# Editing a nanobody against a PqqD family protein

The target was a PqqD family protein from a Xanthomonadales bacterium.

Target sequence: MYQINPKVLKTPVEDGKILLLEPKTGMYYELDETSCHIFQLLSQGETSESIVQKLVENYDVSNHQAEEDYQLFLQQLIEKNIVFEG

Starting nanobody, numbered sequentially: QVQLVESGGGLVQAGGSLRLSCAASGRTSSVEVMGWFRQAQGKEREFVATIILSNGRTYYTNSVKGRFTISRDDATNTVYLQMNSLKPEDTAIYYCAAWNIVTLRVGKKGKSLNYWGQGTQVTVSS

The predicted pose of the binder on its target:
């Protein structure tokens, strides 16, 4: 299961986007609308399988493409200390 | 490609004030955020304050809220940290830093750039 790093600071910005600050590194990240949706699902405790299924249901993408895109995004979140496996 | 130079550190008694400056030079067009971190002896570097250059939005760590103010000079790429009501616990090396904002998108990797100054010592005596 993946969890949001509670030390990451979040600020809503325009158009449904979120600005994140990872305070250990000082890096800022901006989540676009789709990325915010995935981030919210992770914060709610959704599994990777469930998140991929919701991407397929809410967007015009194949299951294979949703899985690949999600895994790349998740890897970035882990590498940037925004989420962790817990 | 970006050089950051801090100044204004020193020794001050508890309750006193200092103002730190950070001048940015070089290829600053990619810099979107500037801010301050500090590292006390034997501890991890910690976030103090940031300012987003495009809109002036600021964020502070809880231990300095109400005492420290980050600001910038629009004309000179200089950021300041006004530190009031200083406590011995504020003793640290203070680092200026500058970043881009990395957009995280599904299906694409973002690129990050960050720059750090050499640091300036702040010592608050009791």
């Amino acid at each position: 299961m993946y969890q949001i790093n509670p030390k990451v600071l979040k600020t809503p910005v325009e158009d449904g986007k979120i600005l994140l600050l990872e305070p250990k590194t000082g890096m800022y990240y901006e989540l676009d609308e789709t990325s915010c949706h995935i981030f919210q699902l992770l914060s709610q405790g959704e599994t990777s399988e469930s998140i991929v299924q919701k991407l397929v249901e809410n967007y015009d993408v194949s299951n294979h493409q949703a899985e690949e895109d999600y895994q790349l995004f998740l890897q970035q979140l882990i590498e940037k200390n925004i989420v962790f496996e817990g | 490609q970006v050089q950051l130079v801090e100044s204004g550190g020193g020794l001050v008694q508890a309750g006193g004030s200092l103002r730190l400056s950070c001048a940015a030079s070089g290829r600053t067009s990619s810099v979107e955020v500037m801010g301050w971190f500090r590292q006390a002896q034997g501890k991890e570097r910690e976030f103090v304050a940031t300012i987003i250059l495009s809109n002036g939005r600021t964020y502070y760590t809880n231990s300095v809220k109400g005492r420290f103010t980050i600001s910038r000079d629009d004309a000179t790429n200089t950021v300041y940290l006004q530190m009031n009501s200083l406590k011995p616990e504020d003793t640290a090396i203070y680092y200026c830093a500058a970043w881009n904002i990395v957009t995280l998108r599904v299906g694409k990797k973002g690129k990050s750039l960050n720059y750090w100054g050499q640091g300036t010592q702040v010592t608050v005596s009791s």

All structures and binding effects here were computed, and none was measured.

## Y59F, I101L, R105W and K108Y

Binder I101 lay against target L19, Y28, Y29 and E30, and the K108 backbone hydrogen-bonded to target Q76. Y59 grazed target T11 and Y28, while R105 brushed D32, S35, F73 and Q76. In short, predicted binding was much worse than at the start. The variant could not be placed reliably, so no single edit could be blamed.

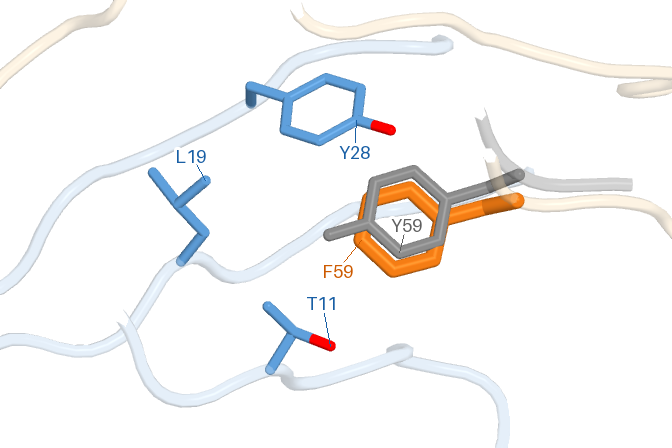
Y59F near target T11, L19 and Y28, with the old side chain gray, the new one orange and target residues blue. Dashes in these pictures mark polar contacts in a single prediction; the text goes by what most predictions agree on, which may be fewer bonds.

## T103V and V106P

In CDR3, T103 skimmed target E30, and V106 rested on target T34, D69 and F73. With these edits, modelled binding strengthened, and this design became the current lead.

V103 stayed peripheral, while P106 traded target T34 for I38. Binder L104 reached target Q76, and G107 gained a backbone hydrogen bond with D69. Proline may have stiffened the loop against the target's helices, though its contribution was not isolated.

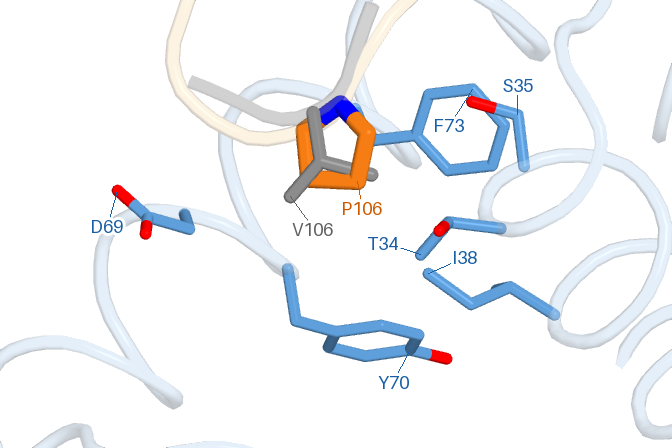
V106P beside target T34, I38, D69 and F73.

## I101L and R105K

Binder I101 touched target L19, Y28 and Y29, and R105 now formed a salt bridge with target D32. The variant showed a large loss in predicted affinity against the current lead.

L101 lost target Y29, and K105 lost the salt bridge. Both edits were conservative, which suggested that isoleucine's branching, arginine's reach, or both mattered here.

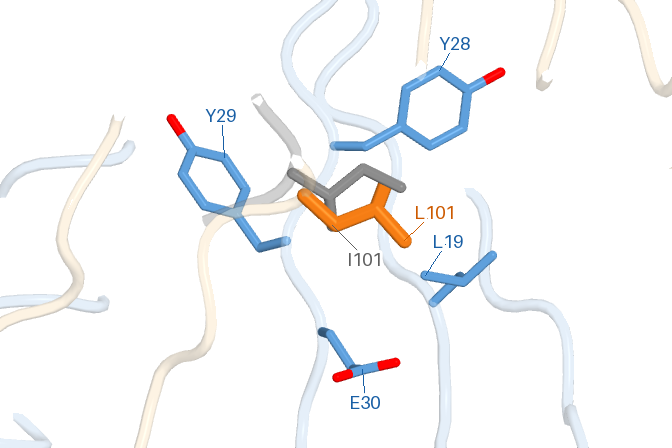
I101L against target L19, Y28, Y29 and E30.

## W99R and K108Y

Binder W99 lay on target G26 and M27, and K108 bonded to target Q76 through its backbone. After these edits, the binder showed a large gain in computed affinity and became the current lead.

R99 kept the M27 contact and hydrogen-bonded to the target backbone at T25 and G26, while Y108 retained the Q76 bond. Binder T50 and G107 lost their bonds to target Y28 and D69. Arginine's hydrogen-bond donors plausibly suited the exposed backbone, but either edit could have driven the gain.

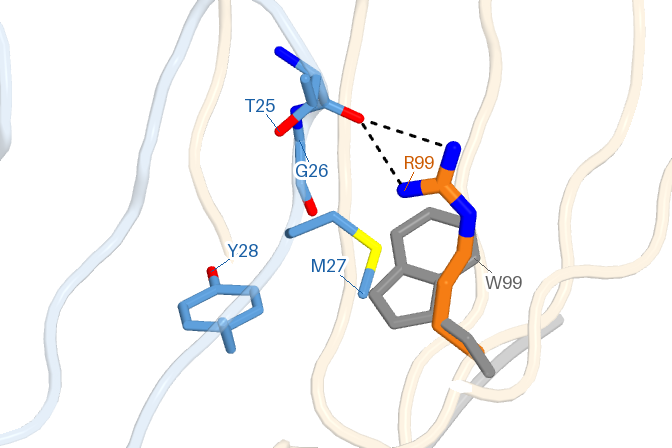
W99R beside target T25, G26, M27 and Y28.

## I52R, R99Y, G110P and S112E

Binder I52 leaned on target Y28, and R99 held target T25, G26 and M27. G110 and S112 only grazed target Q76 and M27, respectively. This variant was predicted to bind more tightly and became the current lead.

R52 reached target L19 as well as Y28, and Y99 kept the G26 bond and M27 contact. P110 settled against target Q76, and E112 formed a salt bridge with target K80. Binder T50 recovered its Y28 bond, while L104 and Y108 let go of Q76. The charge pair and broader packing may together have outweighed the losses.

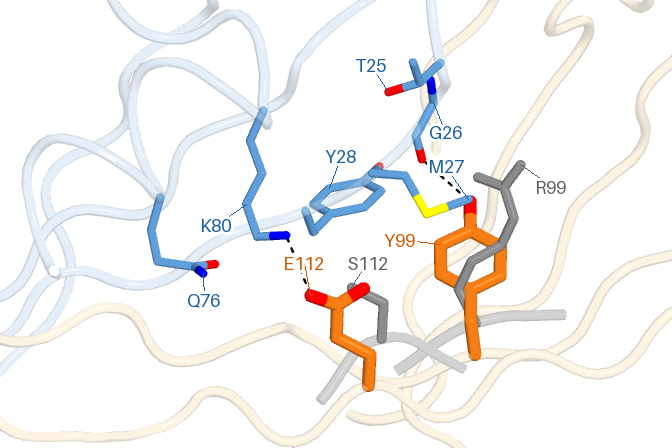
R99Y and S112E with target T25, G26, M27, Q76 and K80.

## P106D and E112Y

Binder P106 nestled among target S35, I38, D69 and F73, and E112 paired with target K80. The computed verdict was much weaker binding, with no dependable pose. Aspartate would put a negative charge near target D69 in a partly hydrophobic site, and tyrosine could not sustain the salt bridge.

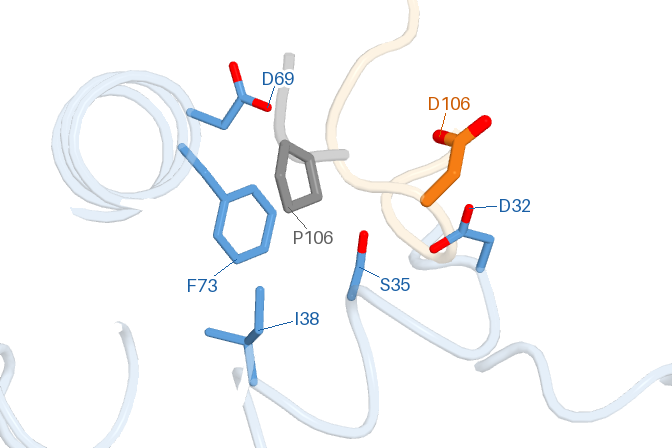
P106D overlaid on the earlier design's pose, near target S35, I38, D69 and F73.

## I101R, G107P, E112K and N114S

Binder I101 covered target L19 and Y28 through E30, and E112 paired with target K80. G107 and N114 brushed target D69 and M27, respectively. With these edits, predicted binding weakened sharply, and the binder's position became uncertain. Plausible causes included a charge on the hydrophobic patch at 101 and repulsion between K112 and target K80.

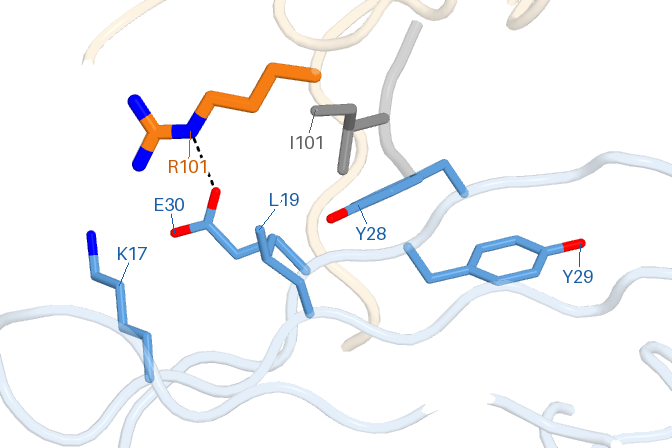
I101R near target K17, L19, Y28 and E30.

## L104R and P106W

Binder L104 fitted among target Y29, L31, F73 and K80, its backbone bonded to target E30 and S35. P106 sat nearby on target S35, I38, D69 and F73. The pair brought a large predicted loss in affinity and no trustworthy pose. Arginine probably suited the largely hydrophobic pocket poorly, and tryptophan may have crowded proline's site.

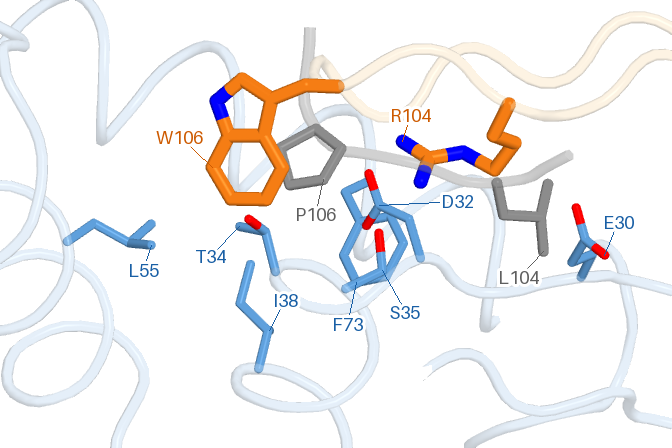
L104R and P106W overlaid on the earlier design's pose, near target E30, S35, I38 and F73.

## R105Y and P110A

Binder R105 rested against target D32, and P110 against target Q76. After these edits, modelled affinity fell far below the current lead's.

Y105 still touched D32. Binder L104 regained target Q76, and backbone bonds formed from A110 and Y108 to Q76 and from G107 to target D69, although I101 lost target E30. These contacts did not explain so large a drop.

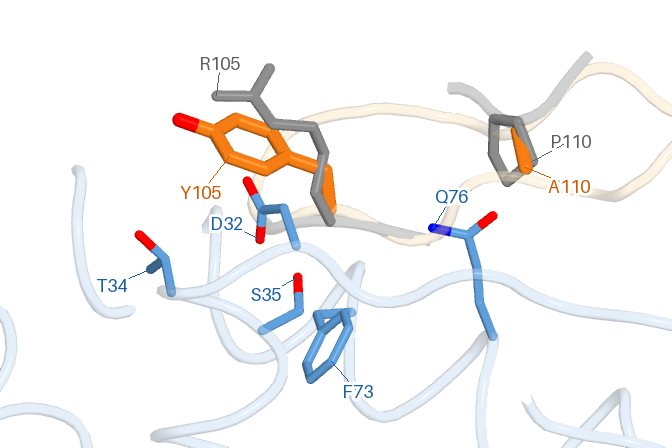
R105Y and P110A near target D32, S35, F73 and Q76.

## Y99L and L104Y

Binder Y99 bonded to the target G26 backbone and lay on M27, while L104 filled the pocket lined by target Y29, L31, F73 and K80. This variant was expected to bind far less tightly, and its placement was unreliable. Leucine's side chain could offer no hydrogen bond at 99, and tyrosine may have been too large at 104.

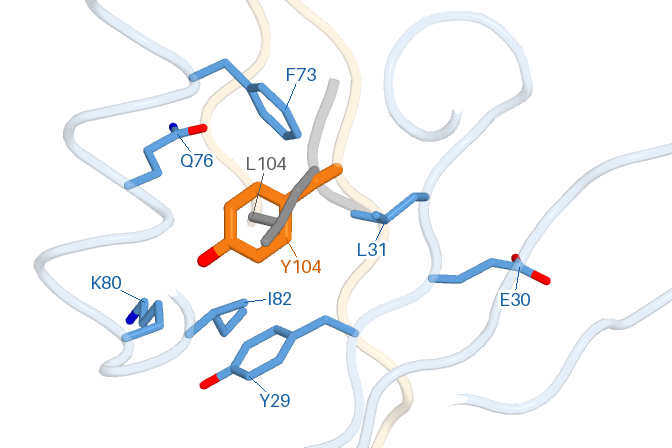
L104Y among target Y29, L31, F73 and K80.

## R52F, V102Y, R105N and N114W

Binder V102 touched target Y29 and paired its backbone with target Y28 and E30. R52 lay on target L19 and Y28, R105 met D32, and N114 skimmed M27. The prediction, in brief, was much worse binding, with no convincing pose. A bulky ring at 102 might have disturbed the strand pairing, but the other edits were also suspects.

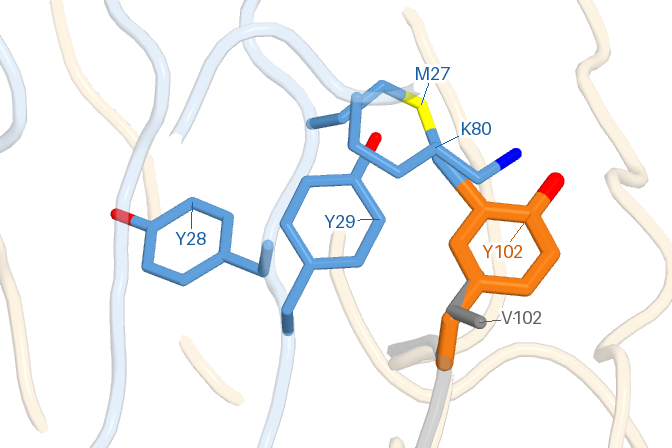
V102Y beside target M27, Y28, Y29 and K80.

## Y59R, I101T, G107Y and E112S

Binder Y59 now covered target L9, L21 and P23, and I101 covered target L19 and Y28 through E30. G107 grazed target D69, and E112 paired with target K80. With these edits, computed binding weakened greatly, and no clear pose emerged. Polar replacements on hydrophobic surfaces and removal of the acid at 112 could each have contributed.

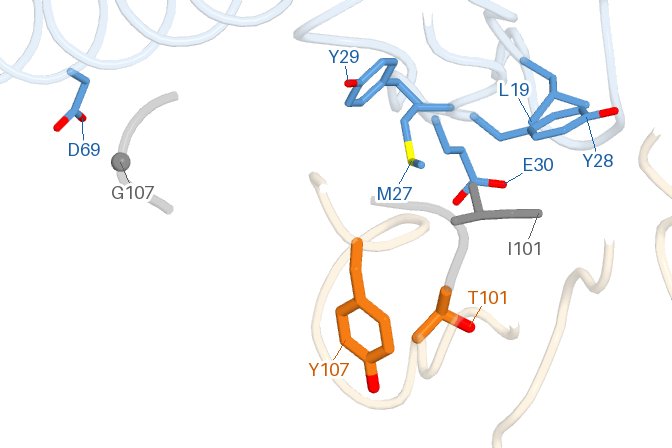
I101T and G107Y overlaid on the earlier design's pose, near target L19, Y28, Y29 and D69.

## R52M and R105G

Binder R52 contacted target L19 and Y28, and R105 contacted target D32. The variant suffered a large predicted loss in affinity.

M52 kept only Y28, and G105 left D32 and bonded to target Q76 through its backbone. Binder L104 gained Q76 but lost its bond to target S35, and P106 came away from target I38 and F73. Glycine's flexibility may have unseated the loop.

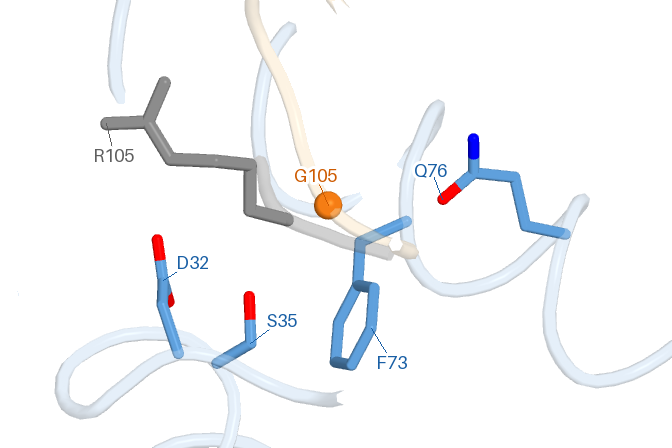
R105G near target D32, S35, F73 and Q76.

## Y99H and N100Y

Binder Y99 engaged target G26 and M27, while N100 brushed target Y28. After these edits, predicted affinity was far below the current lead's.

H99 kept M27 but lost the G26 bond, perhaps because it was too short to reach. Y100 made no lasting contact, and binder R52 slipped off target Y28.

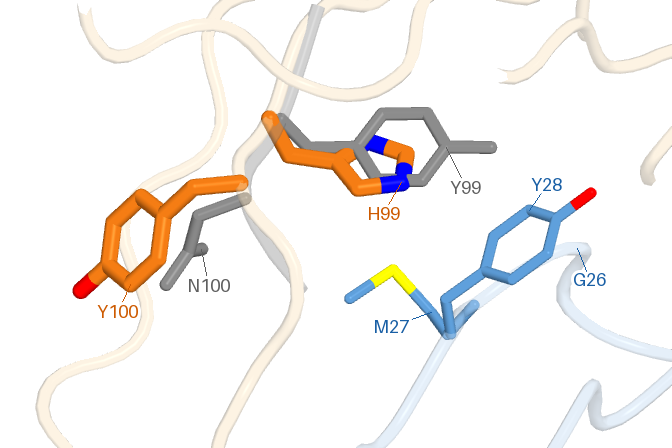
Y99H and N100Y beside target G26, M27 and Y28.

## T50M and V103H

Binder T50 touched and hydrogen-bonded to target Y28, and V103 skimmed target E30. This variant was predicted to bind much less tightly than the current lead.

M50 still touched Y28, without the bond, and binder R52 lost target L19. H103 gained packing and a hydrogen bond with E30, and P106 reached target T34. Methionine may have crowded the area around Y28. The missing bond alone seemed insufficient, since an earlier design had improved while losing it.

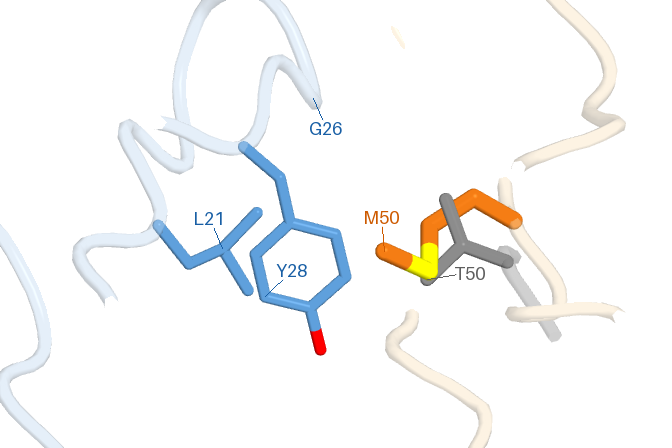
T50M near target L21, G26 and Y28.

## I101N, L104Y, P106H and P110L

Binder I101 lay on the target's L19 and Y28 patch, L104 in the Y29, L31 and F73 pocket, P106 against I38 and F73, and P110 on Q76. The computed result was much worse binding, without a credible pose. Making several compact hydrophobic anchors bulkier or more polar probably spoiled the fit.

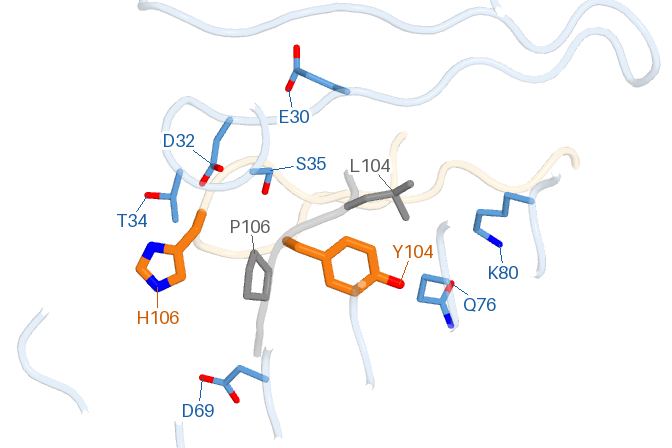
L104Y and P106H overlaid on the earlier design's pose, near target E30, S35, D69 and K80.

## What the predictions favored

The best design came from the fifth set of edits and carried I52R, W99Y, T103V, V106P, K108Y, G110P and S112E. It was predicted to bind far better than the start, with a confidently modelled interface.

Final sequence: QVQLVESGGGLVQAGGSLRLSCAASGRTSSVEVMGWFRQAQGKEREFVATIRLSNGRTYYTNSVKGRFTISRDDATNTVYLQMNSLKPEDTAIYYCAAYNIVVLRPGYKPKELNYWGQGTQVTVSS

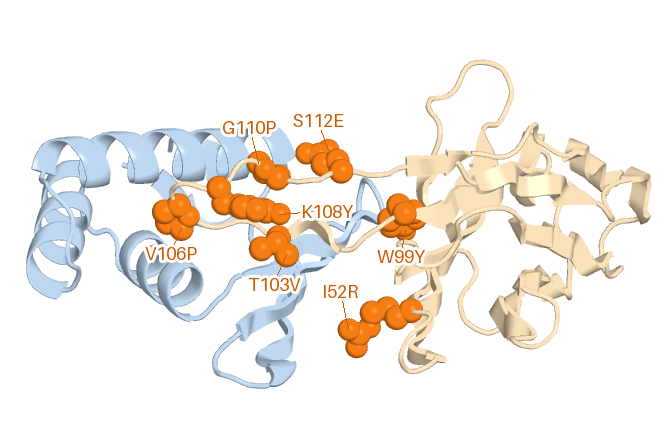
The final complex, with the target pale blue, the binder pale orange and side chains differing from the start as orange spheres.

The predictions favored a CDR3 that paired with the target's Y28 to E30 strand through the backbones of binder V102 and L104. Compact hydrophobic side chains anchored it: I101 on target L19 and Y28, L104 among target Y29, L31 and F73, and P106 against target I38 and F73.

Around that core, the models favored a long hydrogen-bond donor at binder 99 for the target G26 backbone, arginine at 105 beside target D32, proline at 110 on Q76, and an acid at 112 opposite K80. Binder T50 and R52 flanked target Y28, and Y59 covered target L9, L21 and P23.

The predictions argued against bulk, polarity or charge at binder 101, 104 and 106, and against giving up R105 or E112. Because edits always came in groups, these preferences remained inferences about individual positions.